Side-chain swaps in a minibinder against a DUF6916 domain-containing protein

The target was a DUF6916 domain-containing protein from Xanthomonadales, possibly a single domain of it. Its site consisted of largely hydrophobic strands bordered by loops and the chain's C-terminus. All structures and binding effects described here were computed rather than measured.

Target sequence: MNIAIHEISADTFANLGDGTIDIARADGSRLSLRLHGVSPLGAHGPRPVPPFSAILIAPDGTQLAQGVYALEHPTLGQLELFLVPIAPKDGQPAYEIVFN

Starting binder, a helical design of 80 residues: QEELLRNLKQFLRQTFGFDDDQVERVEREFRENASEDPSSLLRSLQWVILRLVRETYGNDEATIRRLTRLLVRFFRALAQ

A model of the two together, with the target as the first chain:
Amino acid sequence: MNIAIHEISADTFANLGDGTIDIARADGSRLSLRLHGVSPLGAHGPRPVPPFSAILIAPDGTQLAQGVYALEHPTLGQLELFLVPIAPKDGQPAYEIVFN
Amino acid sequence: QEELLRNLKQFLRQTFGFDDDQVERVEREFRENASEDPSSLLRSLQWVILRLVRETYGNDEATIRRLTRLLVRFFRALAQ
């Protein structure tokens, strides 16, 4: 079962069991991203859950452009999420997912 | 054009929390102005999106500023 975007919250990311989520690429390869952290962004927004951001760490050498990616996790199923490259975290490529 | 629209719609739903009606209004603006030059298209999109932000958040200036920065970031990436 695929989780709906309006149901996604900070807890969705905090509850990634091993703290990882994969990007399934068109060539059949997978890129494993690790949760670096989840941060609140404010008290309220138009969604029923509080706004937040999640930062994902990618393997060295990863270069993803801003865009929509198909992420997969055994518990969450398949998600399409908009990712933005940000400054590296601890020397590793980092990407931000923002929900307001 | 189709990739841009797909990315824009997901960005609006995910990052701005727009509902289906709000996303549809932006998609309609995109399609109605798709034959314009790129600068005019982007300007029309920014205008309608920022209007929707004001309608949604009203007096929450901190949130409006945050969303405006994220919108600028989104469109700057298109220039690359």

Initially, the binder's helix 1 lay against target Val68, Phe82 and Val98, helix 3 met the loop at target Pro46, and helix 4 reached target Gln66, Glu96 and Asn100. Each variant was made from, and compared with, the baseline, meaning the best design up to that point.

The complex with the binder bearing p.Gln10Phe and p.Ala77Asn was predicted to be far tighter than with the starting design. In helix 1, Gln10 had touched target Val68 and hydrogen-bonded to the Glu80 backbone. Phe10 gave up that bond but rested against target Ile5, Val68, Glu80, Leu81 and Phe82, a mostly nonpolar patch suited to an aromatic ring. In helix 4, Asn77 kept alanine's contact with target Gln66 and added a hydrogen bond. Either swap could have contributed, and both entered the baseline.

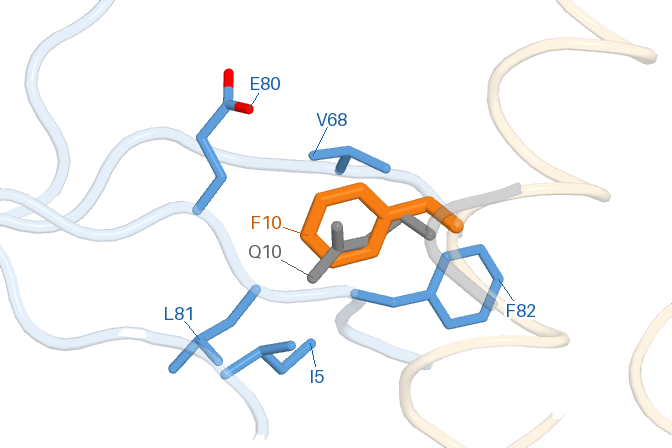
The p.Gln10Phe swap, with the old side chain gray, the new one orange, and target Ile5, Val68, Glu80, Leu81 and Phe82 blue. Each close-up shows one of several predicted models, with close polar atoms joined by dashes; the description keeps to bonds found in a majority of the models.

The variant with p.Leu4Phe and p.Leu78Ala was predicted to gain affinity. Binder position 4, in helix 1, had no lasting target contact with either side chain, and position 78, in helix 4, only grazed target Gln66 throughout. Binder Thr15 lost its hydrogen bond to the target's Val98 backbone. The contacts did not explain the gain, but both swaps were carried forward.

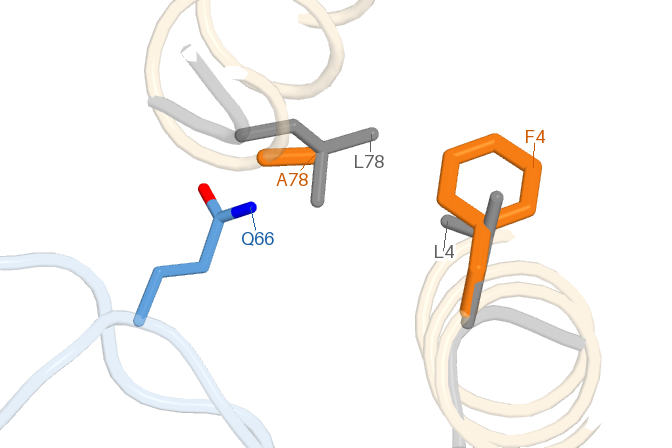
The p.Leu78Ala and p.Leu4Phe swaps, with target Gln66.

Together, p.Phe11Ile and p.Asn77Gln were expected to impair binding severely. In helix 1, Ile11 still touched target Phe82, though without an aromatic ring. The longer Gln77 stayed against target Gln66 but lost the hydrogen bond. Either loss might have mattered, and neither swap was kept.

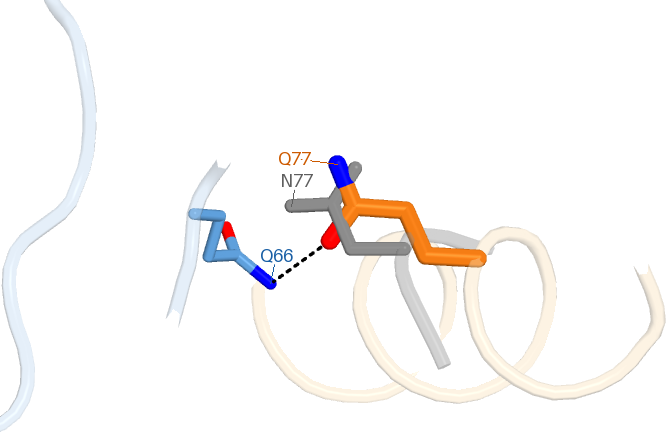
The p.Asn77Gln swap by target Gln66, with the old binder laid onto the new pose.

With p.Arg6Lys and p.Phe10Glu, both in helix 1, the modelled complex was looser than with the baseline, which stood. Arg6 had only brushed target Val68, and Lys6 made no stable contact. Of the ring's target partners, Glu10 retained only Val68. Uncovering the patch and placing a negative charge near target Glu80 were plausible causes.

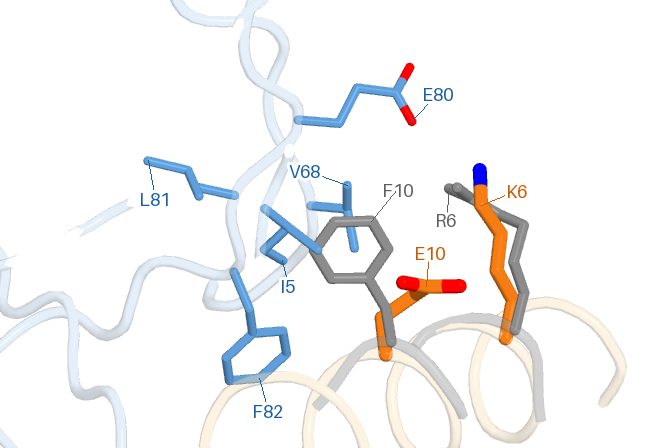
The p.Phe10Glu and p.Arg6Lys swaps, with target Ile5, Val68, Glu80 and Phe82.

The variant with p.Asp60Ser and p.Arg66Ile was predicted to lose affinity and was dropped. Binder loop position 60 stayed off the interface. In helix 4, Arg66 had lain against target Leu41 and hydrogen-bonded to its backbone and to target Asn100. The shorter, nonpolar Ile66 scarcely reached Leu41 and could form neither bond, which suggested it was the costlier swap.

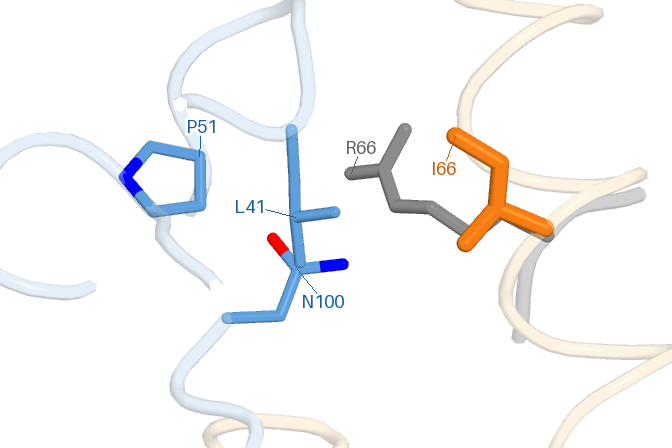
The p.Arg66Ile swap, with target Leu41, Pro51 and Asn100.

Combining p.Gln14Arg and p.Arg73Tyr made little difference to computed binding. In helix 1, Gln14 had hydrogen-bonded to the target backbone at Phe82 and Val98; Arg14 still touched target Leu81 and Phe99 but bonded backbone to backbone with Asn100. In helix 4, Tyr73 traded contact with target Val84 and a salt bridge to Glu96 for contact with Ile86 and a bond to the Ala87 backbone. The pose shifted and binder Arg66 took over the salt bridge, perhaps compensating. The baseline stayed.

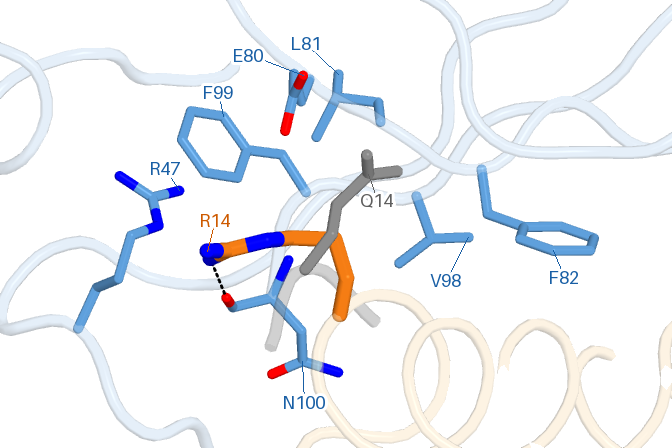
The p.Gln14Arg swap, with target Leu81, Phe82, Val98, Phe99 and Asn100.

The complex bearing p.Phe10Tyr and p.Leu70His was predicted to be about as tight as the baseline's. Tyr10 hydrogen-bonded to target Glu80 and kept Val68, but left Ile5, Leu81 and Phe82. In helix 4, His70 turned leucine's glancing contacts into packing against target Val98 and a hydrogen bond to Asn100, while binder Arg6 gained a salt bridge to target Glu80. Polar gains may have offset lost packing. Neither swap was retained.

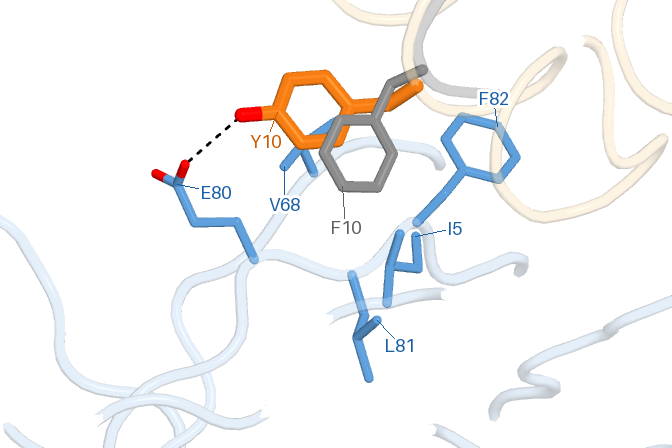
The p.Phe10Tyr swap, with target Ile5, Val68, Glu80 and Phe82.

The variant with p.Phe10Lys and p.Gln14Lys was expected to suffer a large loss of affinity and was discarded. Lys10 touched only target Val68. Lys14 formed a salt bridge with target Glu80, but abandoned glutamine's bonds to the target backbone and its packing against Ile5, Leu81, Phe82 and Phe99. Binder Thr15 also lost contacts. A charge pair apparently could not replace coverage of this hydrophobic surface.

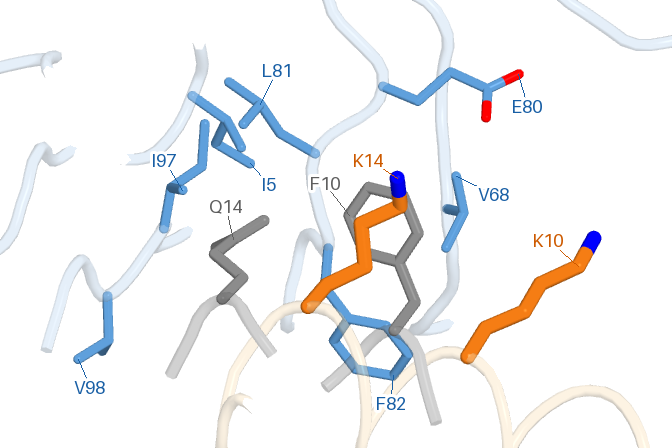
The p.Gln14Lys and p.Phe10Lys swaps, with target Val68, Glu80, Phe82 and Val98.

The pairing of p.Arg6Lys with p.Phe10Val impaired modelled binding and was not kept. Lys6 remained peripheral, and Val10 reached only target Val68. Valine is nonpolar but small, so the patch seemed to need size as well as hydrophobicity, although the effect of Lys6 was never isolated.

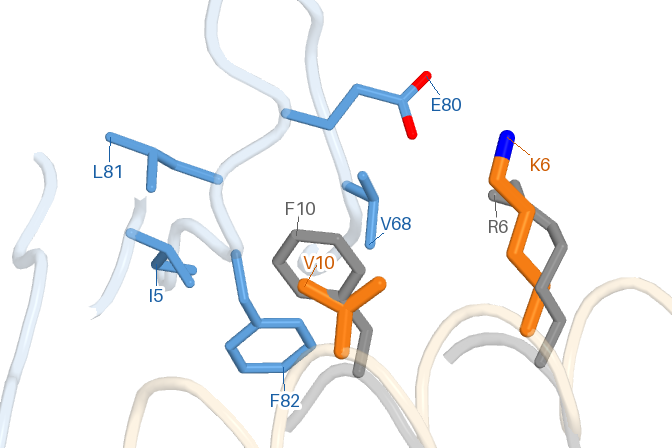
The p.Phe10Val and p.Arg6Lys swaps, with target Ile5, Val68, Leu81 and Phe82.

With p.Leu67His alone, the complex was predicted to be tighter, and this variant became the baseline. In helix 4, Leu67 had merely rested against target Asn100, whereas histidine hydrogen-bonded to it, probably a better match for that polar terminal residue. Nearby bonds rearranged too: the backbones of binder Gln14 and Thr15 engaged target Arg47, Thr15 regained its bond to target Val98, and binder Arg66 lost its bond to target Leu41.

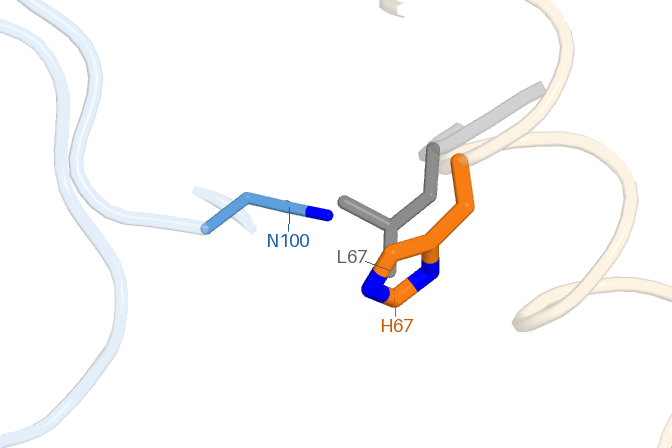
The p.Leu67His swap, with target Asn100.

The variant with p.Arg13Ala and p.Thr15Ser, both in helix 1, was predicted to keep roughly the baseline's affinity and was not adopted. Arg13 had skimmed target Arg47, and Ala13 bonded to it through the backbone. Ser15 lost threonine's backbone bond to Arg47 but still held target Val98 and Asn100, so the changes may have balanced.

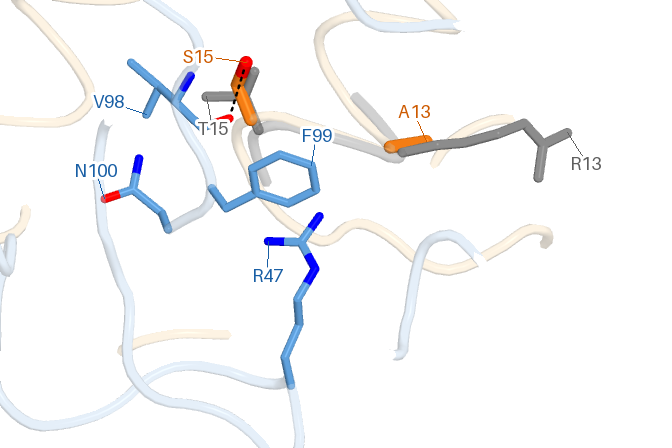
The p.Thr15Ser and p.Arg13Ala swaps, with target Arg47, Val98, Phe99 and Asn100.

On its own, p.Thr15Ser made no clear difference to computed binding, and the baseline stood. Serine preserved the hydroxyl and the bond to the target's Val98 backbone, suggesting that threonine's methyl group was dispensable. Binder His67 lost its bond to target Asn100, perhaps offset by new helix 3 contacts with target Gly45, Pro46 and Asn100.

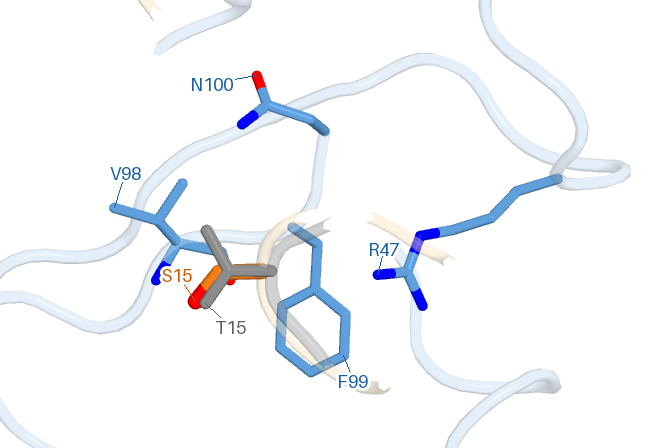
The p.Thr15Ser swap, with target Arg47, Val98, Phe99 and Asn100.

The complex bearing p.Phe11Val was modelled as looser, and the swap was rejected. Val11 still touched target Phe82, as isoleucine had. This single swap suggested that a branched aliphatic side chain could not match the broad contact between aromatic rings.

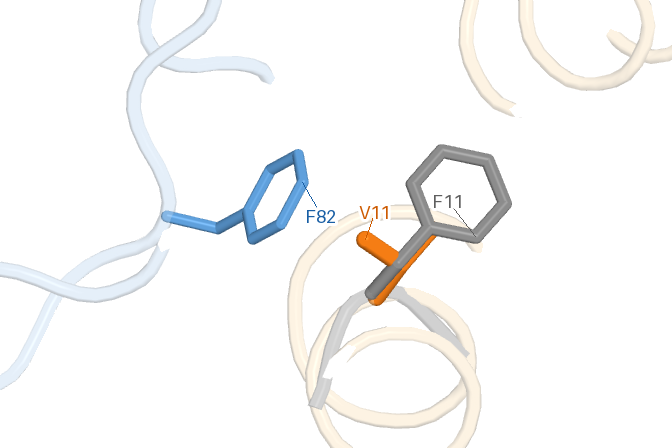
The p.Phe11Val swap, with target Phe82.

The p.Ser40Ala variant was expected to retain about the same affinity and was not kept. Neither side chain at this helix 3 position made lasting contact with the target.

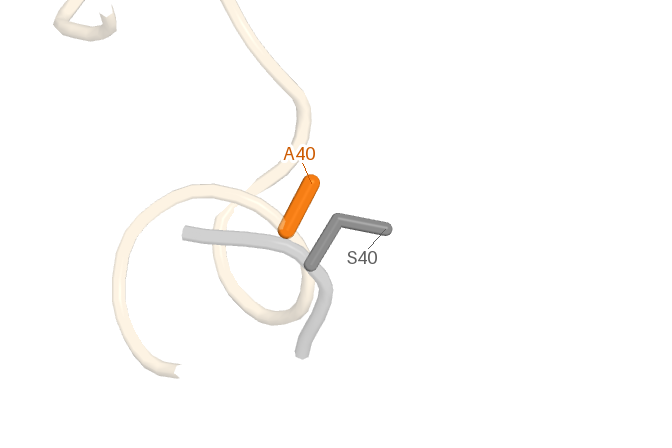
The p.Ser40Ala swap, with no target residue close enough to draw.

Jointly, p.Arg31Ala and p.Leu52His were predicted to impair binding and were dropped. These positions, in helices 2 and 3, lay off the interface before and after, yet binder Thr15 lost its bonds to target Arg47 and Val98. A polar histidine in place of leucine might have disturbed the binder's own packing, though the contacts could not establish this.

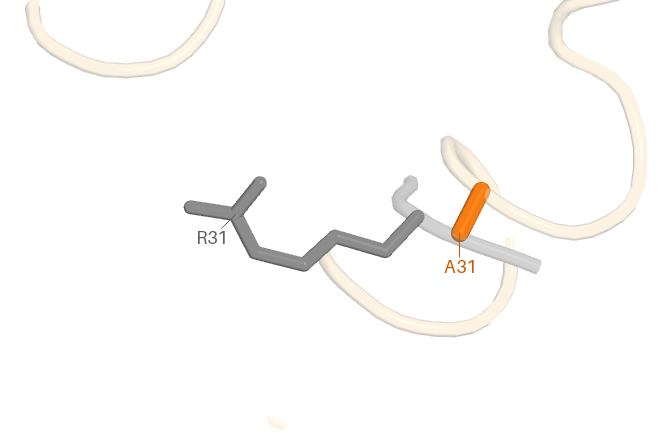
The p.Arg31Ala swap, with no target residue in drawing range.

With p.Ala34Pro in a loop and p.Val48Leu in helix 3, the computed complex was about as tight as before. Neither the old nor the new residues engaged the target, and the baseline was unchanged.

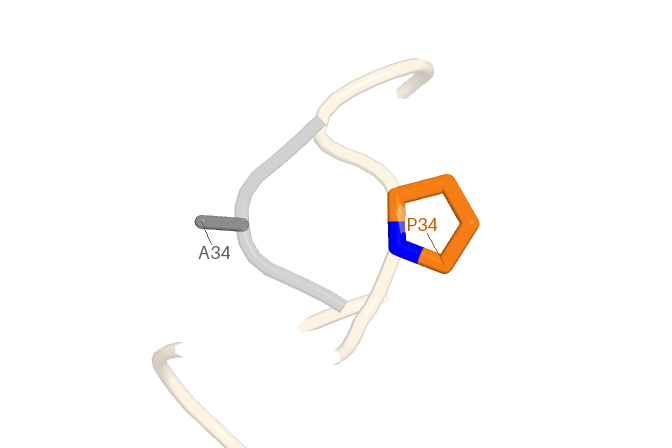
The p.Ala34Pro swap, with the old binder laid onto the new pose and no target residue nearby.

The variant with p.Thr15Ser and p.Arg31Ala was predicted to roughly match the baseline's affinity and was not adopted. Ser15 again held target Val98 and Asn100 while releasing Arg47, and binder position 31 remained out of contact. Tolerance of Ala31 here pointed to p.Leu52His as the likelier cause of the earlier loss.

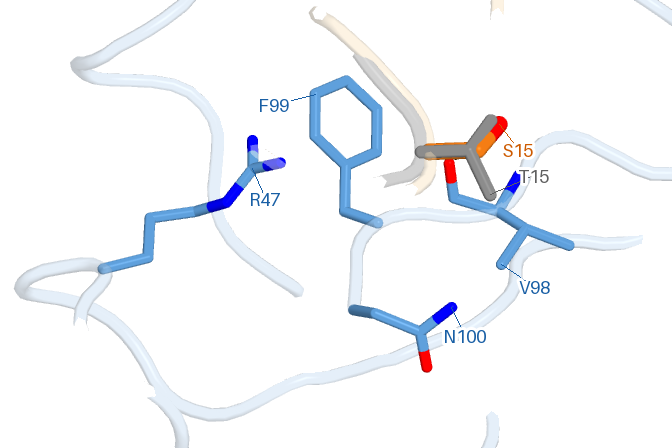
The p.Thr15Ser swap, shown with target Arg47, Val98, Phe99 and Asn100.

The best design overall carried p.Leu4Phe, p.Gln10Phe, p.Leu67His, p.Ala77Asn and p.Leu78Ala. It was predicted to bind far better than the starting design, with a confidently modelled interface.

Final binder: QEEFLRNLKFFLRQTFGFDDDQVERVEREFRENASEDPSSLLRSLQWVILRLVRETYGNDEATIRRHTRLLVRFFRNAAQ

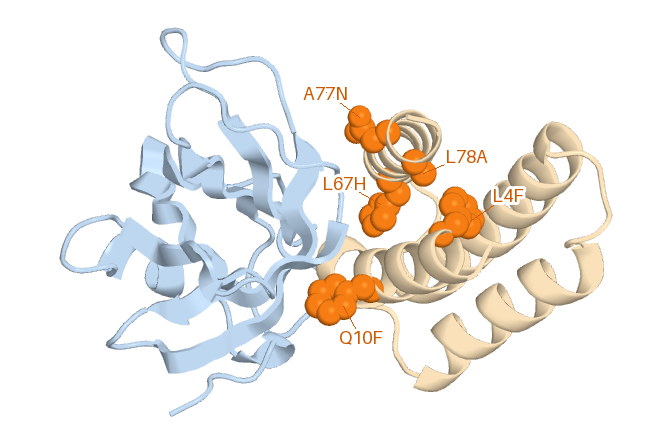
The whole final complex, with the target pale blue, the binder pale orange, and side chains that differ from the start as orange spheres.

Against this target, the predictions favored aromatic side chains at binder positions 10 and 11, with Phe10 spanning the patch around target Ile5, Val68 and Leu81, and both rings meeting target Phe82. Beside them, Gln14 and a small hydroxyl-bearing residue at position 15 bonded to the target backbone. Helix 4 fared well with polar side chains: Arg66 and His67 for target Asn100, Arg73 for target Glu96, and Asn77 for target Gln66, although Asn77's hydrogen bond was absent from the final model and positions 14 and 73 tolerated a joint replacement. The predictions disfavored small or charged residues at binder position 10 and branched aliphatic ones at 11. Less certainly, each having appeared in just one paired swap, they argued against lysine at 14, histidine at 52, isoleucine at 66 and glutamine at 77.